Binding a charged and aromatic surface on a bacterial sulfurtransferase

The helical site on this bacterial sulfurtransferase poses a problem of mixed chemistry. One stretch presents acidic side chains among aromatic rings, while another presents lysines and an arginine among aliphatic groups. Covering the nonpolar atoms is generally favorable, but it also takes water away from the nearby charges, and a binder has to balance these effects.

Target sequence: MQLELGDGKIIALSEAGWLEELGEWSEEVAHGIAVNEKLEALTPEHWDIINTARDYFEEFGTVAEPRVFSKIMKKKYGADRSSSKYIYALFPYGLIKSANKIAGLPRPKGCS

Starting minibinder, 79 residues: SWDEAVRLAREDFRRGFEELDRRNPLSRSLRDAYYVAYFIGLLKLREGRRRGLPPEEVAREVLRDQRAALEEVRRAAAQ

This is the structural model for those sequences.
Amino acid sequence: MQLELGDGKIIALSEAGWLEELGEWSEEVAHGIAVNEKLEALTPEHWDIINTARDYFEEFGTVAEPRVFSKIMKKKYGADRSSSKYIYALFPYGLIKSANKIAGLPRPKGCS
Amino acid sequence: SWDEAVRLAREDFRRGFEELDRRNPLSRSLRDAYYVAYFIGLLKLREGRRRGLPPEEVAREVLRDQRAALEEVRRAAAQ
């Protein structure tokens, strides 16, 4: 599966739509994956979640569990921007299957 | 320096986490709260660096917050 960037660069995605080479992630790649995931655009609220997820992975080398991520969002942005309902309103398939995919993070091993 | 500030925050967290893990197994929720406080502190260091703030002042605030979070977990675990 492939994304073509505006400069013609080709980005490899898995058959499930996950970025194969994590180092190739960019905001343009995120937009391309988001289109595959049926999102029209990435708003600042989307980027808050994407950037937080990427910062977590950069620090710990692992993907945040949903409950940990929710606590981070609550502390950083407030309770109204931390709930499962809030995240699903922005990312139809939630943190793991939608937001983390768009953020270019690895697919969780042994999980969906 | 900012590298020293980050190193101090990481070392302080590691030491506190090892203390909590050694003394008494905590509920996952309590451990997560401490872990979250640490991560938020690191984000404050990153923001302080971008804004050109004094690294020692930001580090002092972050370490104070981490210690307060550790004490809060200790208090909850004693209930």

All structures and binding effects here are computed rather than measured, and they may be mistaken.

In the starting model, the binder's second helix lies across the site. Its Y35, Y38, F39 and L42 meet the target's acidic and aromatic stretch, while R28, S29, D32, V36 and I40 face the basic stretch, and L43 touches both. Binder R46 pairs with target D55, and binder R10 reaches from the first helix to target E59. Each design is compared with the parent, meaning the best design up to that point.

1. Against the target, the Y35A form is predicted to perform better than the parent. Y35, on the binder's second helix, rests against target F60, which alanine only grazes. Binder F39 gains contact with target E59, while binder R28 leaves target R67 and S29 loses its hydrogen bonding to target K71. A gain despite these losses suggests that the bulky, polar-tipped tyrosine fits awkwardly here. Y35A is carried forward.

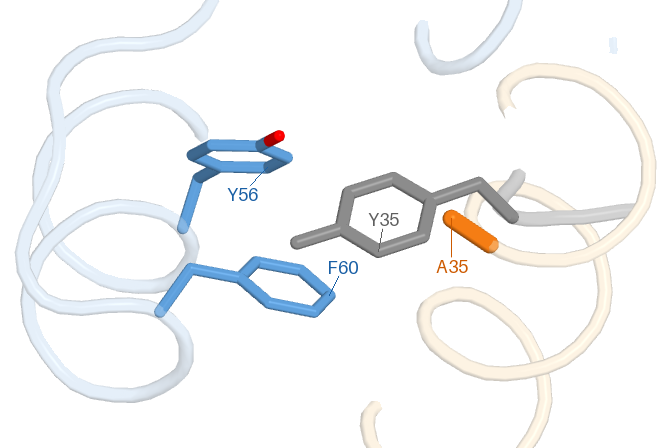
Y35A beside target Y56 and F60, with the old side chain in gray, the new one in orange and target residues in blue. Each close-up shows one of several predicted models, with close polar atoms joined by dashes; some don't hold up in repeat predictions, and the text doesn't count them.

2. The predicted affinity for R46K is improved. Farther along the second helix, lysine keeps the salt bridge that arginine makes with target D55 and also lies against that residue. Binder D32 loses contact with target V68. The slimmer lysine may settle beside the aspartate more easily than a broad guanidinium group does, while supplying the same charge. R46K joins the parent.

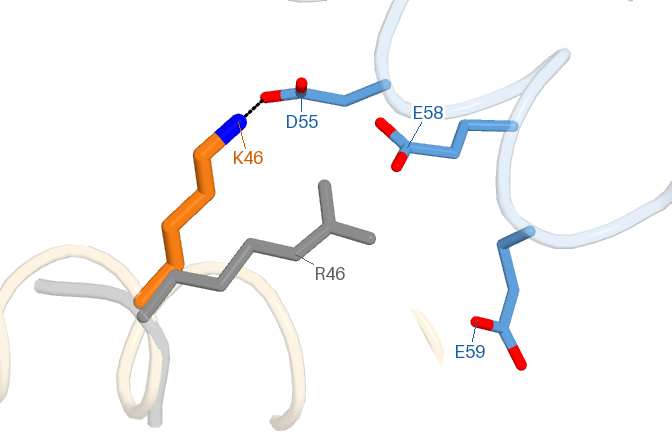
R46K with target D55, E58 and E59.

3. Adding R10A to the binder is expected to make binding much weaker. Alanine has neither the reach nor the charge to maintain the salt bridge from the first helix to target E59. The variant has no reliable modelled placement, so its contacts cannot be read, but the result suggests that this ion pair helps position the binder. The parent keeps R10.

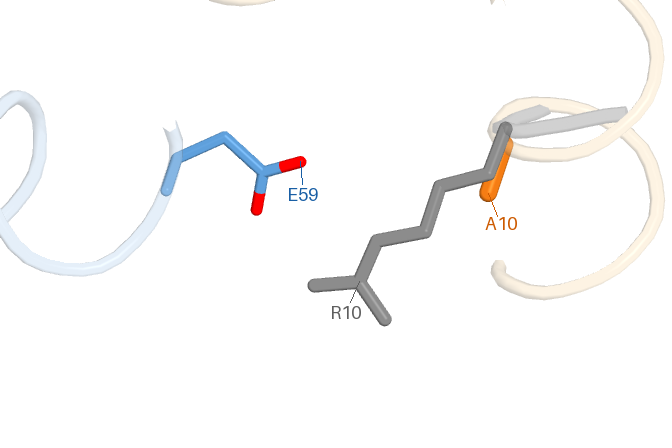
R10A with target E59.

4. For Y38L, the prediction is greatly reduced binding. Binder Y38 hydrogen-bonds to target E59 and lies against both E59 and F60, whereas leucine retains only F60. Binder L43 and K46 also lose their packing against target D55, and binder D32 touches target V68 but comes near the like charge of E65. Nonpolar contact alone seems a poor substitute for a ring that also presents a hydroxyl to the acid. Y38 stays.

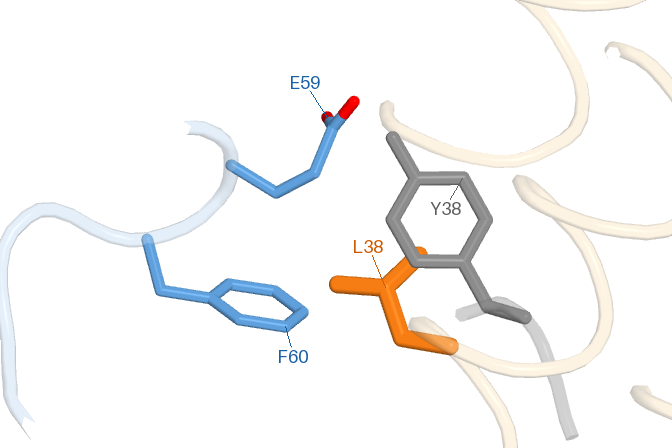
Y38L with target E59 and F60.

5. The L43K form is predicted to perform far worse than the parent. L43, on the second helix, sits against target D55 and K76. Lysine could in principle pair with the aspartate, but it would also bring a positive charge close to K76 and be costly to strip of water. That explanation is tentative, because the variant's bound arrangement is uncertain. Leucine is retained.

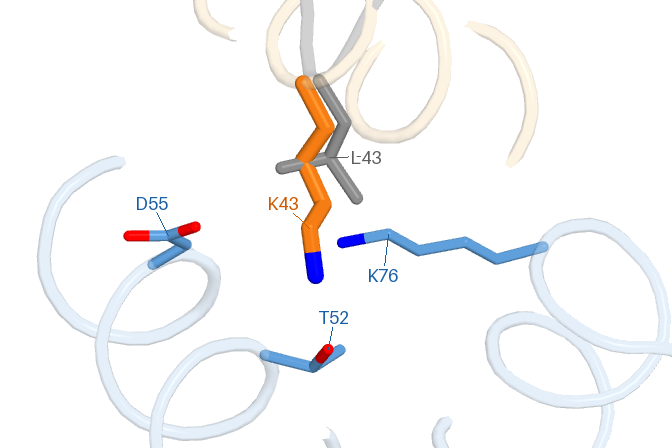
L43K laid onto the parent's pose, with target T52, D55 and K76.

6. Computed affinity for F39R is severely compromised. In the parent, binder F39 occupies the middle of the interface, touching target D55, Y56, E59, F60 and I72. With arginine, no dependable complex emerges. The neighboring acids apparently cannot compensate for putting a charge where a phenyl ring covers aromatic and aliphatic surface. F39 remains.

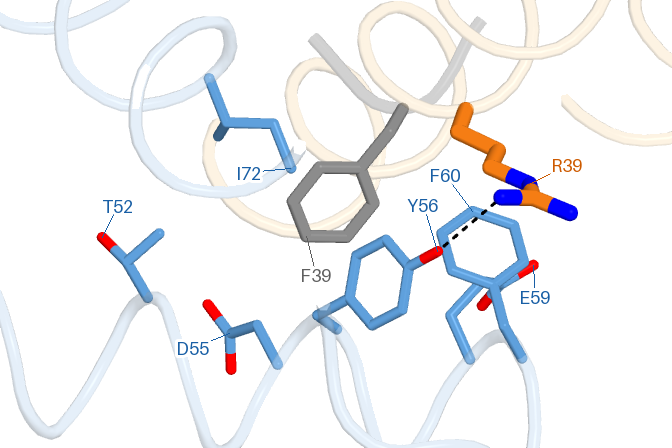
F39R among target T52, D55, Y56, E59, F60 and I72.

7. Introducing R10N is expected to make binding much weaker. Asparagine can form hydrogen bonds, but it is short and neutral and cannot reproduce arginine's salt bridge to target E59. As with alanine, the binder cannot be placed with confidence. Polarity alone appears insufficient at this first-helix position, and the parent is unchanged.

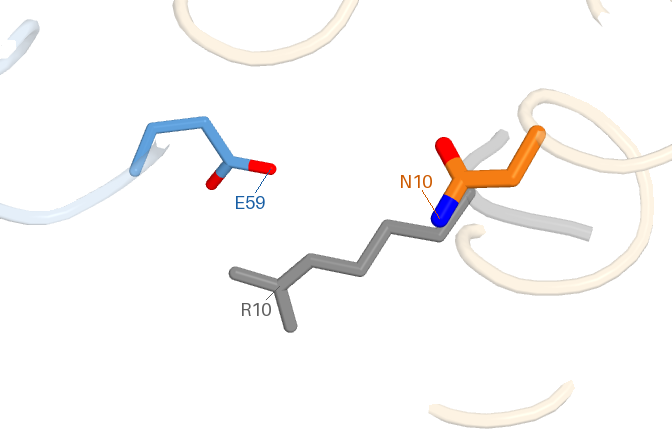
R10N with target E59.

8. For R28N, the predicted call is essentially no change in binding. In the current parent, R28 sits near the beginning of the second helix and forms a salt bridge with target E65. Asparagine finds no lasting partner, and binder K46 loses its packing against target D55. The E65 pair seems to contribute little, perhaps because water competes well for charges at the edge of an interface. The replacement is not kept.

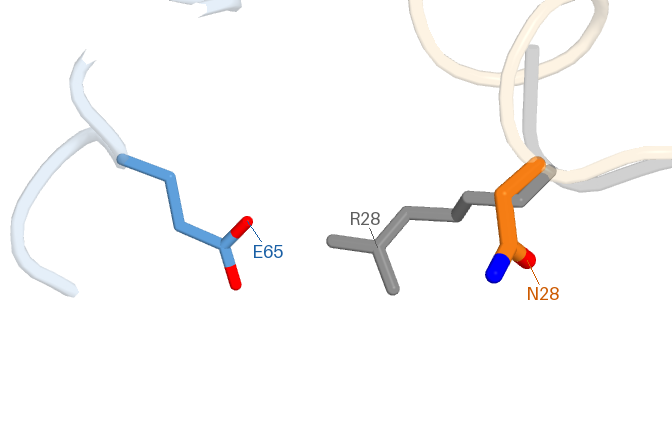
R28N with target E65.

9. Against the target, the A35L form is modelled as performing better than the parent. Where alanine scarcely reaches target F60, leucine nestles against both Y56 and F60, and binder D32 regains contact with target V68. Read alongside design 1, this suggests that the position rewards nonpolar bulk of a suitable shape, with branched leucine fitting where the longer, flat tyrosine does less well. A35L is carried forward.

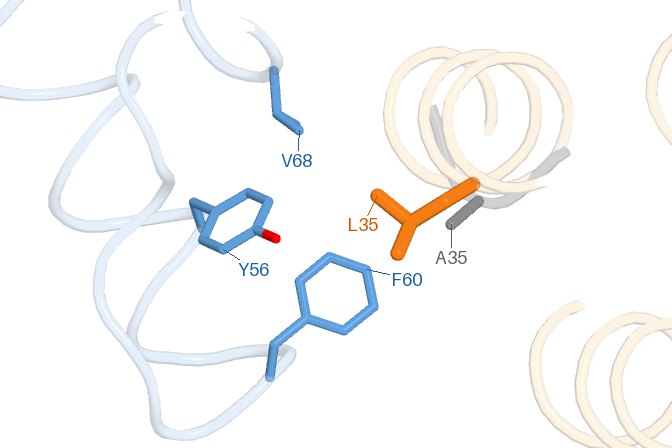
A35L with target Y56, F60 and V68.

10. Predicted affinity for N24Y+R28Q+Y34A is improved. Binder position 24, in a loop, and position 34, on the second helix, make no persistent target contact before or after. At position 28, the salt bridge to target E65 gives way to glutamine resting against target R67. Binder D32 gains a salt bridge to target K71 and loses touch with V68. The new pairing may help, but no single replacement can be credited when they arrive together. All three enter the parent.

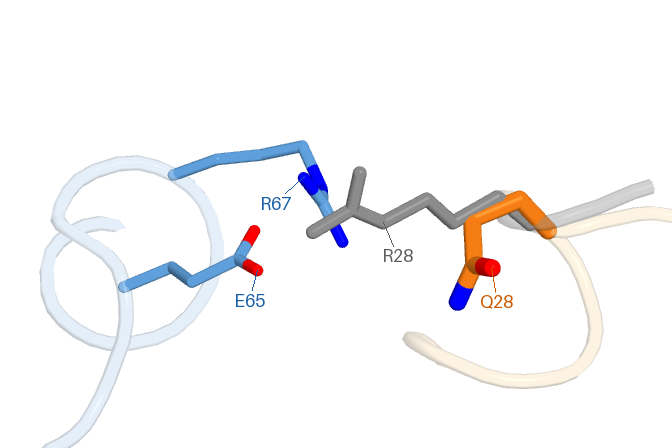
R28Q with target E65 and R67.

11. Adding Y38E is expected to make binding weaker. Glutamate still touches target F60, but it gives up tyrosine's hydrogen bond and packing with E59, and it brings a negative charge toward that acid. Elsewhere, binder R10 gains a hydrogen bond to the E59 backbone, and D32 and L42 gain packing, while I40 and K46 lose some. As with leucine, the lost link from position 38 to E59 is a plausible cause. Tyrosine stays.

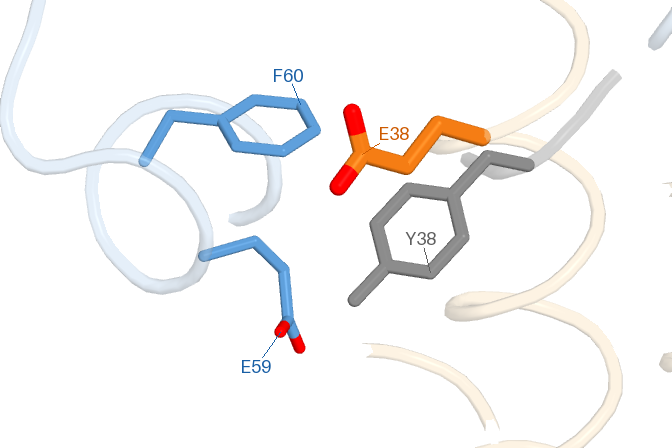
Y38E with target E59 and F60.

12. For V36F, the prediction is sharply reduced binding. Binder V36 lies against target K71, I72 and K75, and phenylalanine touches the same residues. The losses appear nearby: binder D32 no longer forms salt bridges with target R67 and K71, and binder L35 parts from target Y56. The larger ring probably props the helix out of position, so an unchanged set of neighbors need not mean an unchanged fit. V36 is retained.

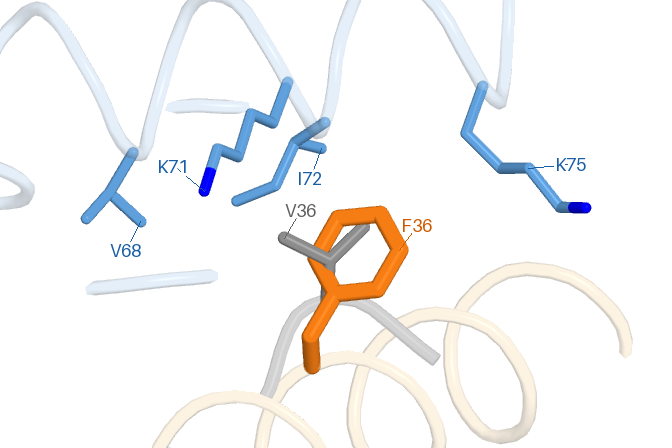
V36F with target V68, K71, I72 and K75.

13. The L35N form is predicted to perform worse than the parent. Asparagine loses leucine's contact with target Y56 and only brushes F60, while binder D32 trades its salt bridge with target K71 for contact with V68. Asparagine branches much as leucine does but is smaller and polar, which supports the inference that these rings favor a well-fitted hydrocarbon partner. L35 stays.

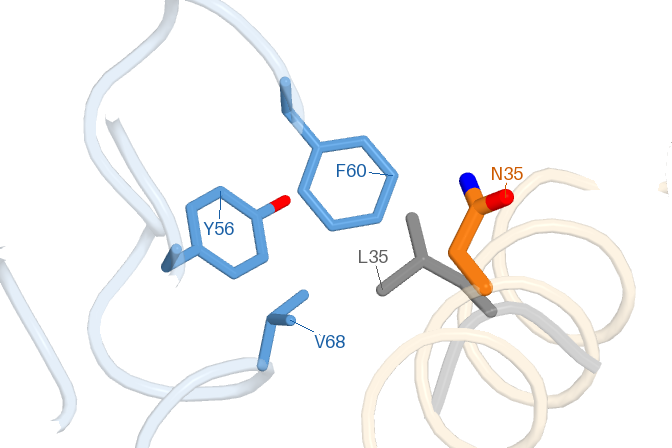
L35N with target Y56, F60 and V68.

14. Modelled affinity for R10M is compromised. Methionine offers some of arginine's length and flexibility without its charge, and it holds no stable contact with the target. The salt bridge to target E59 disappears, as does the packing of binder K46 against target D55. A long side chain alone seems unable to do arginine's job, so R10 remains.

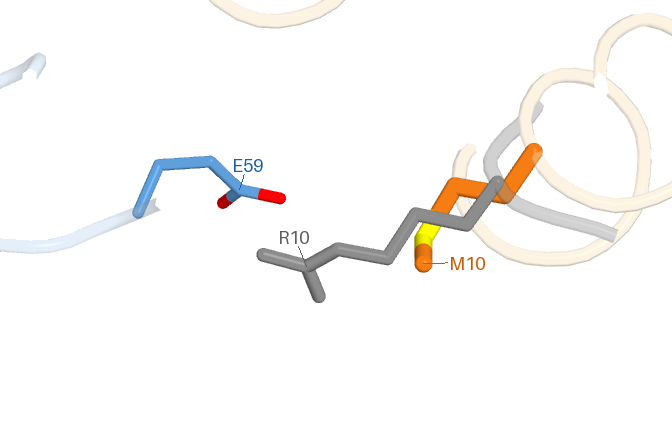
R10M with target E59.

15. With I40M in the binder, binding is expected to be about the same. Either side chain at this second-helix position lies along target K75 and K76. Binder K46 gains a salt bridge to target E58, while binder L35 loses contact with target Y56. The flexible hydrocarbon stems of the target's lysines may accommodate either nonpolar shape. With no clear gain, the parent keeps isoleucine.

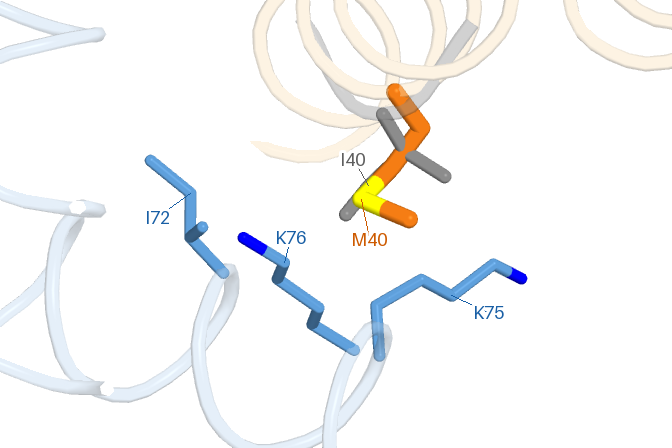
I40M with target I72, K75 and K76.

16. For D32Y, the predicted call is reduced binding. Binder D32 forms salt bridges with target R67 and K71. Tyrosine instead hydrogen-bonds to target E65 and R67 and leans on R67 and V68, while binder V36 loses contact with target K75. These new interactions apparently do not repay the loss of a compact negative charge between basic residues. D32 is kept.

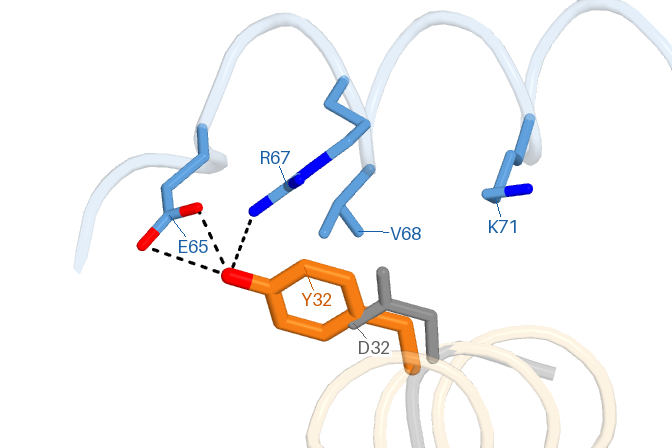
D32Y with target E65, R67, V68 and K71.

17. Against the target, the R10D form is computed to perform worse than the parent. Aspartate reverses the charge that pairs with target E59 and makes no sustained contact of its own. Binder Y38 also loses its hydrogen bond and packing with E59, and binder D32 loses its bridge to target K71, although K46 gains one to target E58. Every replacement tried at position 10 points to a need for a long, positive side chain. Alanine and asparagine belong to an earlier parent, so their larger penalties do not show that aspartate suits the position better.

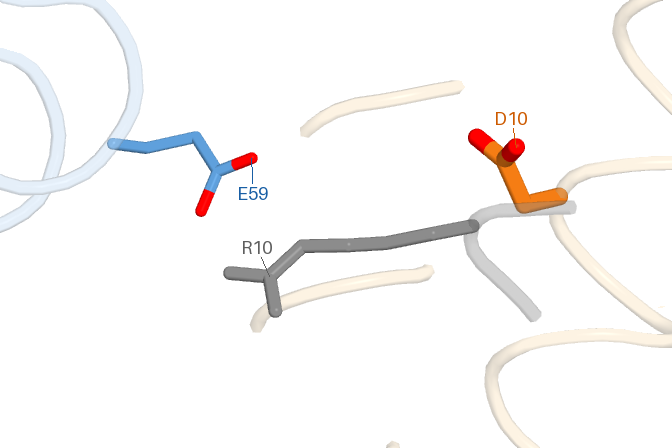
R10D with target E59.

18. Predicted affinity for R14L+K46R+R51A is compromised. Binder positions 14, on the first helix, and 51, on the second, have no consistent target partner in either form. Arginine at 46 forms salt bridges with target D55 and E59 but lacks lysine's packing against D55, and binder E47 gains a bridge to target K76. The contacts do not readily explain the decline. It agrees with the preference for lysine in design 2, but the other replacements may contribute. None is kept.

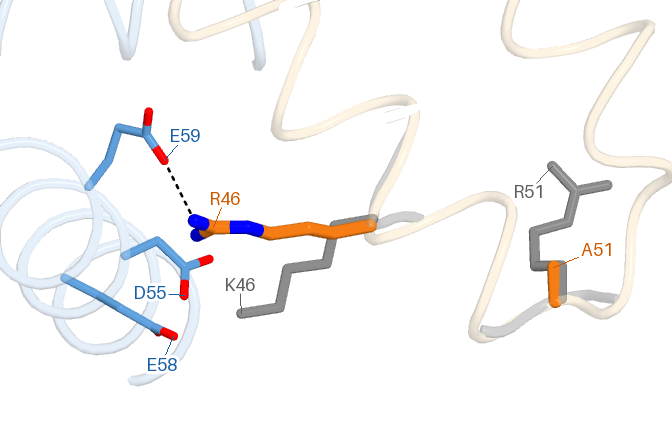
K46R+R51A with target D55, E58 and E59.

19. Adding V36E is expected to make binding much weaker. Glutamate keeps contact with target K71 but loses valine's hold on I72 and K75, and it forms no salt bridge with either lysine. Binder D32 loses its bridges to target R67 and K71, and binder L35 separates from target Y56. Together with V36F, this suggests a snug nonpolar seat despite the surrounding positive charge. Valine stays.

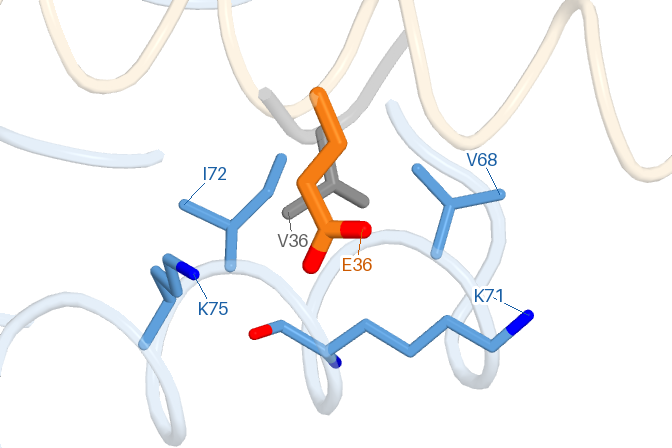
V36E with target V68, K71, I72 and K75.

The best design overall is design 10, which is predicted to bind far better than the start. It differs from the starting sequence by N24Y+R28Q+Y34A+Y35L+R46K, and its interface is modelled with confidence.

Final sequence: SWDEAVRLAREDFRRGFEELDRRYPLSQSLRDAALVAYFIGLLKLKEGRRRGLPPEEVAREVLRDQRAALEEVRRAAAQ

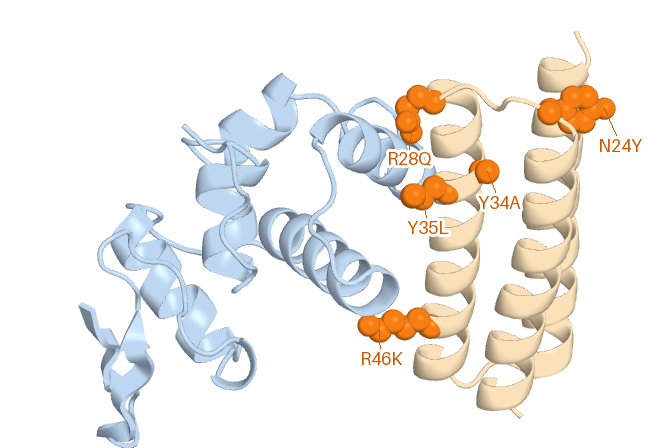
The whole final complex, with the target in pale blue, the binder in pale orange and the side chains that differ from the start as orange spheres.

For this target, the predictions favor a helix with a closely fitted nonpolar center. Binder F39 spans target Y56, F60 and I72, leucine at 35 covers the aromatic pair, a small valine at 36 sits against K71, I72 and K75, and leucine at 43 lies against D55 and K76. Around that center they favor specific polar partners: binder R10 and Y38 for target E59, binder D32 for target R67 and K71, and lysine over arginine at 46 for target D55. There is more latitude at binder position 40, where isoleucine and methionine fare alike, and at 28, where a positive charge appears dispensable.

The predictions argue against the charged replacements tried at binder positions 36, 39 and 43, even with opposite charges nearby on the target. They also disfavor a large ring at 36, tyrosine or a polar amide at 35, and giving up the arginine at 10, the aspartate at 32 or the hydrogen-bonding ring at 38.